The target is a VOC domain-containing protein, or possibly a single domain of it. The site the nanobody faces is a patch of strands rich in aromatic side chains, bordered by loops.

Target sequence: MKIACTHLWVHDQEVALKFWTEKVGMEVREDVSFPEEMGAFRWLTVGPPGQDDVSIVLMAVPGAPVMDESTREQVLDLTAKGFAGTVFLTTDDCQASYEQLSARGVEFTEPPNQMPYGIDSGFRDPSGNSVRLTQRTI

Starting nanobody: EVQLQASGGGLVQPGGSLRLSCAASGITVSDNYMSWYRQAPGKQREVVATINDEGKIRYQDSVEGRFTISRDMAKNTVYLQMNSLKPEDTAVYFCNALRPYFDAGLYWGQGTQVTVSS

Computed backbone of the complex, before any changes:
Amino acid sequence: MKIACTHLWVHDQEVALKFWTEKVGMEVREDVSFPEEMGAFRWLTVGPPGQDDVSIVLMAVPGAPVMDESTREQVLDLTAKGFAGTVFLTTDDCQASYEQLSARGVEFTEPPNQMPYGIDSGFRDPSGNSVRLTQRTI
Amino acid sequence: EVQLQASGGGLVQPGGSLRLSCAASGITVSDNYMSWYRQAPGKQREVVATINDEGKIRYQDSVEGRFTISRDMAKNTVYLQMNSLKPEDTAVYFCNALRPYFDAGLYWGQGTQVTVSS
């Protein structure tokens, strides 16, 4: 078996798409939308260049009948607080990636710092999901 | 494993009719957005018709009134009845399935060739 995809809850799919593609540098893989009269659903996936066999689904937090209003509000809140998901990315050069992504407007919560497993940094997506960007030493 | 098998294509004269079938396994057609797409030579794949999980239907403007999408729950199959066929309908036709949220996934079937010419 292989992991084909996993999802992140996002508050706004278009905002998330621009962040993950224009700022982080991922590619759109699939973008299939349906209008309001058909249920207003958008299947939106992204992934890193050169890693074609795995994707991240940028999934809007649904309302009824999938989630009632209280449940939806809890998911939105937990996502904003960074408790919904984490994406772990690696890079060949954490300092260079940090400078490049910062120049594109990514606001890092942690700049590159030496850890036992490598040089590590962190930021948030617009919905509050955590991202670790690590240059592994092993 | 999810499988979608499109069939029923062929060669037909302008004004003729064909019925395409999309037999599904590994999913239930009534739980999914079921769509027909087509891809003509040198063109991008385009949606032709969709029936959603609630049974609401939408057609591409160029086929509305000529094509009818339907499903048979007992056979777990989606159909595309194509009437008044034109040369510009010539394409490979594909079905797909999308289940939003619960067991979310996008699945494509293999295509079936439709050729409309005299």

All structures and binding outcomes here come from computation, not experiment. Residues are numbered sequentially along each chain, rather than by an antibody scheme. Every edit is to the nanobody, and each variant is built on and compared with the current lead, initially the starting design.

Q: In CDR2, T50 touches target F34 and M38, while R58 touches target P35 and M38 and forms a salt bridge with E37. What do T50M and R58K do together?

A: They are predicted to boost binding, and the variant becomes the current lead. M50 lies against target F34 and P35, and K58 keeps the salt bridge and the M38 contact. Nanobody Y33 shifts its hydrogen bond from the backbone of target M38 to that of G39. Methionine may suit this nonpolar patch better than threonine, though neither edit is isolated.

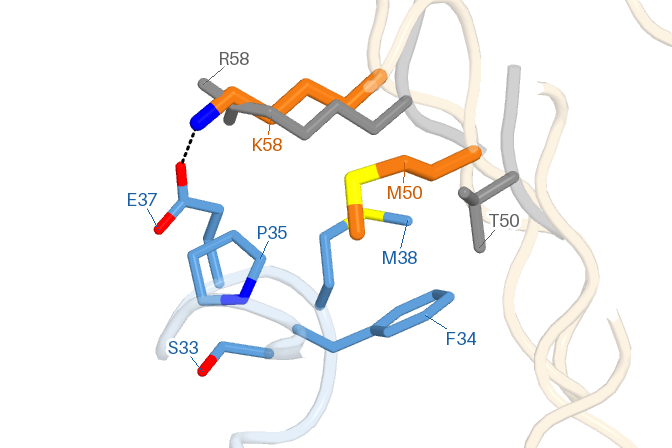
T50M and R58K near target F34, P35, E37 and M38, with old side chains gray, new ones orange and target residues blue. Each close-up shows one of several predicted models, with close polar atoms joined by dashes; the text counts only contacts that most of the models share.

Q: N52 touches target F34 and M38 and hydrogen-bonds to the M38 backbone. How does N52S fare?

A: Predicted binding diminishes. S52 only grazes M38, probably because serine is too short to make the same hydrogen bond.

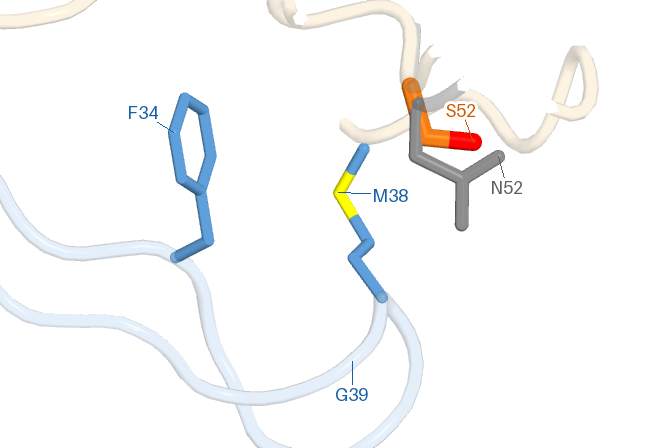
N52S beside target F34, M38 and G39.

Q: M50 rests on target F34 and P35, and Y101 in CDR3 on target F41, P62 and V66. What follows from M50I with Y101T?

A: The pair is predicted to diminish binding greatly, and no reliable complex emerges. Losing the aromatic ring or adding a branch at position 50 could be responsible.

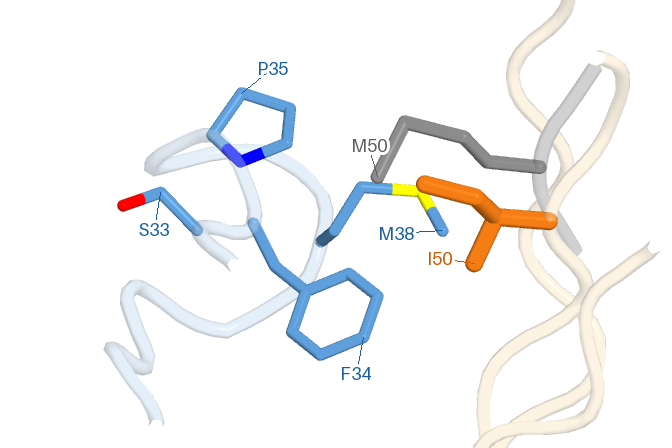
M50I beside target F34, P35 and M38.

Q: In CDR3, N96 scarcely reaches target V32, while L106 contacts target E30, V32 and W43. What about N96L with L106V?

A: Predicted binding is essentially unchanged, so the current lead stays. L96 gains contact with V32, but V106 keeps only W43, which nanobody L98 no longer touches. The gain and losses may cancel.

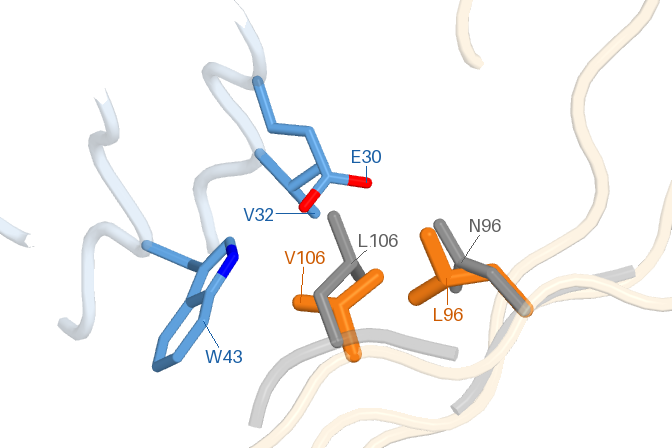
N96L and L106V with target E30, V32 and W43.

Q: K56 in CDR2 lies against target M38, and N96 skims target V32. What is the effect of K56M plus N96F?

A: Binding is predicted to diminish sharply. With no trustworthy placement of the nanobody, contacts cannot show whether the lost charge or the added bulk matters.

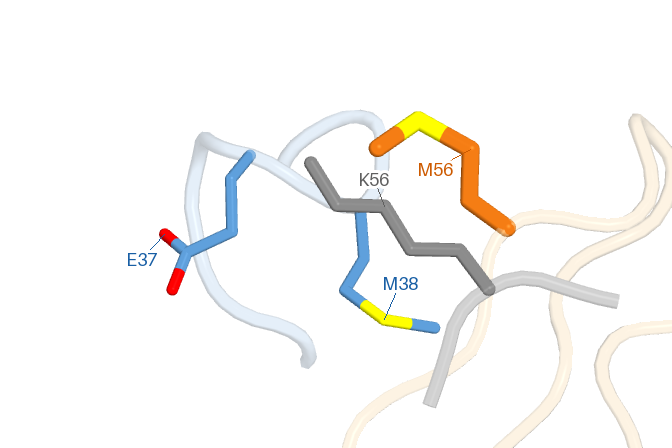
K56M near target E37 and M38.

Q: Y33 in CDR1 touches target F34 and G39 and hydrogen-bonds to the G39 backbone. What does Y33L do?

A: It is predicted to diminish binding. L33 retains only F34. Leucine has neither ring nor hydroxyl, which likely costs both reach and the hydrogen bond.

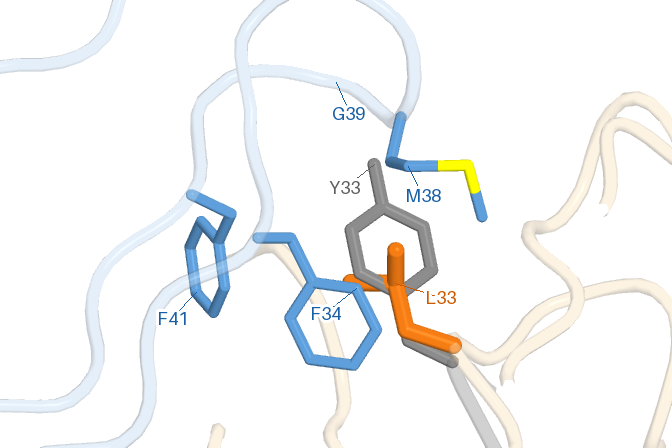
Y33L with target F34, M38, G39 and F41.

Q: A104 in CDR3 touches target W43, and L106 spans target E30, V32 and W43. How do A104E and L106F compare?

A: Together they diminish predicted binding. F106 keeps the same partners, but E104 makes no lasting contact. A charged side chain may be ill suited to this largely nonpolar spot.

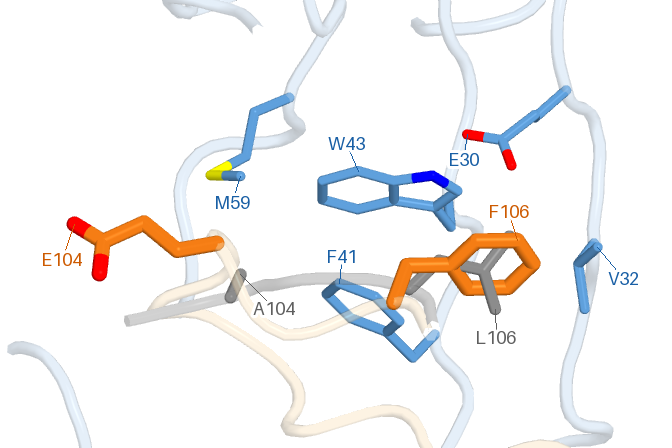
A104E and L106F near target E30, V32 and W43.

Q: Y101 contacts target F41, P62 and V66, and L106 contacts target E30, V32 and W43. What happens with Y101F and L106Y?

A: Predicted binding diminishes steeply, leaving no dependable structure. One edit removes a hydroxyl and the other adds a bulky ring, and either might disturb the fit.

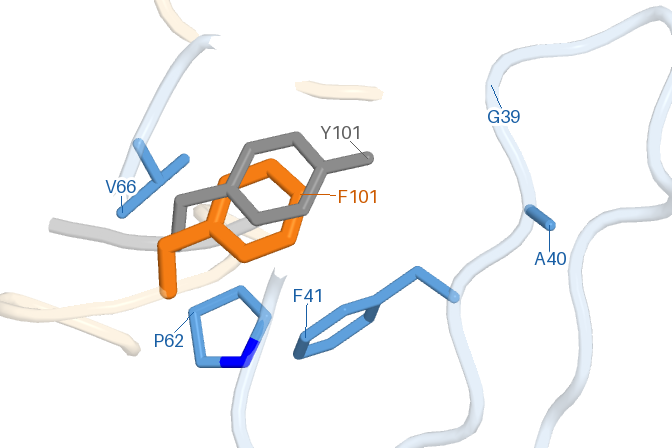
Y101F beside target F41, P62 and V66.

Q: I57 in CDR2 brushes target M38, while L98 in CDR3 sits among target F34, F41 and W43. What comes of I57W with L98Y?

A: This variant is predicted to diminish binding severely, and its position on the target is uncertain. Tyrosine may overfill the aromatic cluster, though the tryptophan could also contribute.

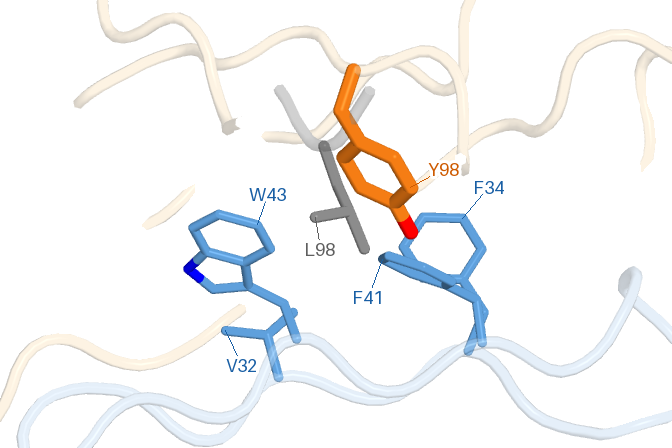
L98Y among target V32, F34, F41 and W43.

Q: A104 rests against target W43. What does A104P do?

A: It is predicted to boost binding and joins M50 and K58 in the current lead. P104 contacts target F41 and M59 instead, and nanobody Y101 gains target P65. Proline probably supplies nonpolar surface while holding CDR3 in a suitable shape.

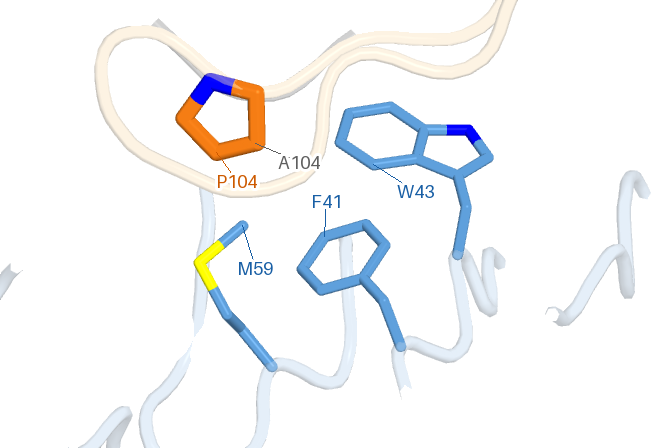
A104P with target F41, W43 and M59.

Q: F102 in CDR3 leans on target V66. How does F102V fare?

A: Binding is predicted to diminish. V102 has no consistent partner, and nanobody Y101 loses target P65. Valine seems too short to reach this target loop.

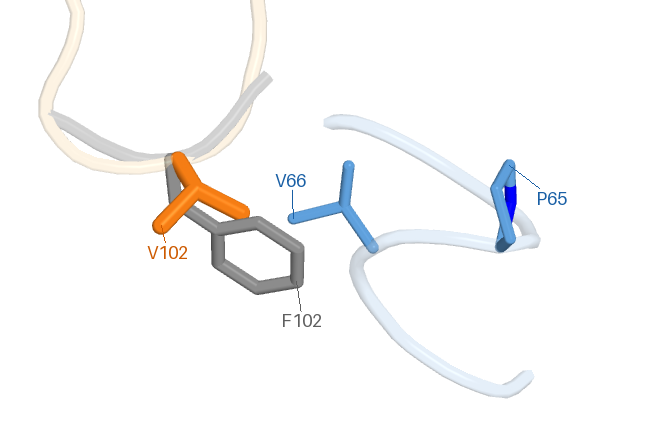
F102V near target P65 and V66.

Q: R99 in CDR3 hardly meets target F41, while L106 covers target E30, V32 and W43. What do R99L and L106Y do?

A: They greatly diminish predicted binding, with no credible pose. Both variants containing L106Y fare this way, which casts suspicion on that tyrosine without isolating it.

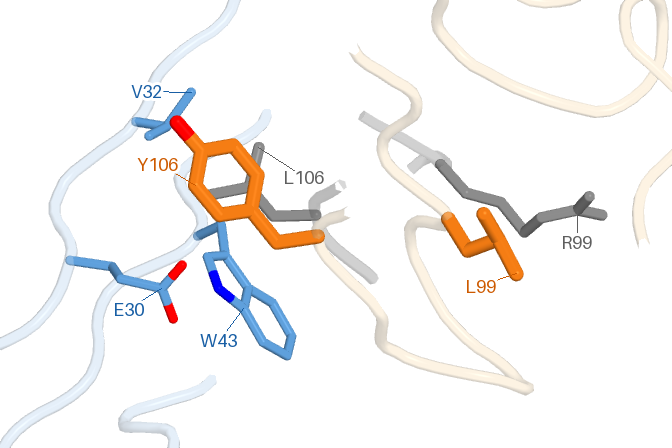
R99L and L106Y with target E30, V32 and W43.

Q: S35 in CDR1 grazes target F34, as I57 does target M38. What is the result of S35H with I57V?

A: The pair is predicted to diminish binding markedly. H35 now lies against F34 and V57 remains peripheral, so the contacts do not explain the loss.

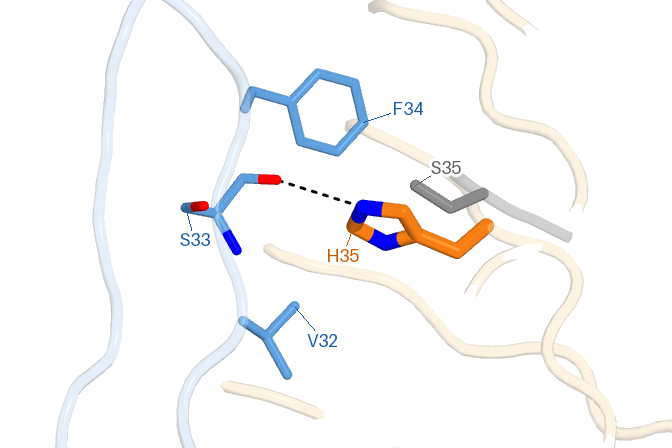
S35H beside target V32, S33 and F34.

Q: R99 has only glancing contact with target F41, and F102 touches target V66. What about R99L with F102Y?

A: Binding gets a large predicted boost, and both edits enter the current lead. Y102 keeps V66 and hydrogen-bonds to the backbone of target P65. L99 still only skims F41, and nanobody K56 loses its packing against target E37 and M38. The new hydrogen bond is a plausible cause, but L99 may help indirectly.

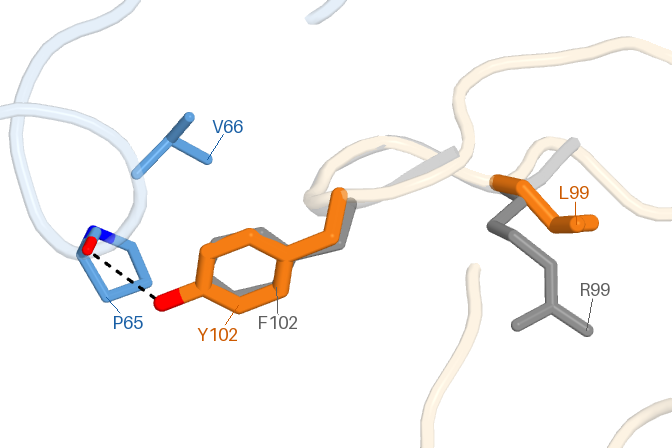
R99L and F102Y with target P65 and V66.

Q: M50 now touches target F34, P35 and M38, while Y102 engages target P65 and V66. What do the reversions M50T and Y102F do?

A: They are predicted to diminish binding sharply, and no arrangement is modelled with confidence. This suggests that the methionine, the tyrosine hydroxyl or both matter, even with L99 present.

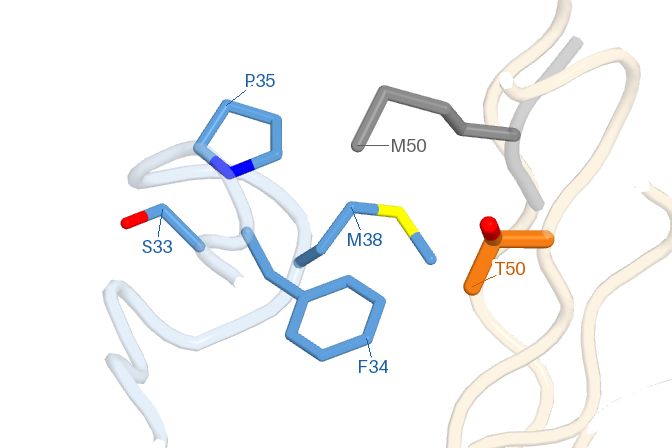
M50T beside target F34, P35 and M38.

Q: Y102 hydrogen-bonds to target P65 and touches V66, while G105 in CDR3 just brushes target W43. How do Y102R and G105V fare?

A: Predicted binding diminishes greatly. R102 loses the hydrogen bond and scarcely reaches V66, and V105 stays marginal. Nanobody W108 gains a hydrogen bond to target E30, but nanobody Y33, N52 and L98 lose contact with target F41, F34 and S33, respectively. Removing the ring or the flexible glycine may shift the whole interface.

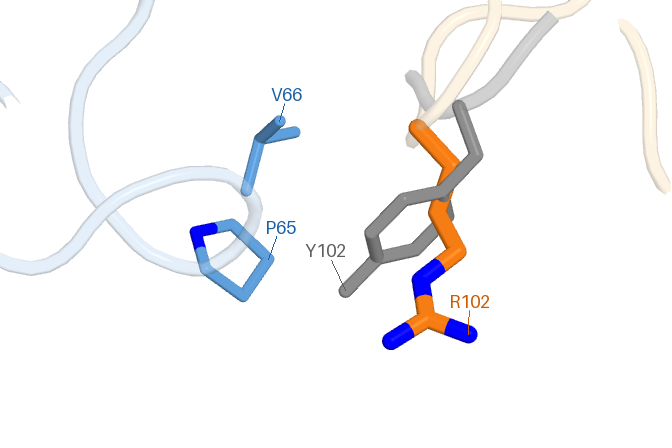
Y102R near target P65 and V66.

The best design overall carries T50M, R58K, R99L, F102Y and A104P. Together these are predicted to boost binding greatly over the start, with a confidently modelled interface.

Final nanobody: EVQLQASGGGLVQPGGSLRLSCAASGITVSDNYMSWYRQAPGKQREVVAMINDEGKIKYQDSVEGRFTISRDMAKNTVYLQMNSLKPEDTAVYFCNALLPYYDPGLYWGQGTQVTVSS

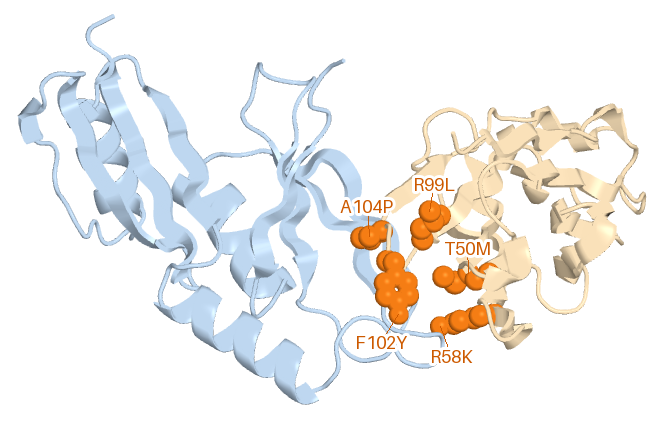
The whole final complex, with the target pale blue, the nanobody pale orange and side chains that differ from the start as orange spheres.

The predictions favor a binder that covers target F34, F41 and W43 with well-fitted, mostly nonpolar side chains. In CDR3, that means leucine at 98 and 106, proline at 100 and 104, and tyrosine at 101 and 102 along the target's P65 and V66 loop. Elsewhere they favor M50 against target F34, P35 and M38, tyrosine at 33, and a positive charge at 58 facing target E37. Hydrogen bonds from nanobody N52, K56 and Y102 to the target backbone complete the interface. M50, K58, L99 and Y102 all arrive in paired edits, so their individual worth is less certain than that of P104.

The predictions argue against smaller side chains at 33, 52 and 102. More tentatively, since the evidence comes from paired edits, they also disfavor a negative charge at 104, replacing Y101, and aromatic rings at 96, 98 or 106.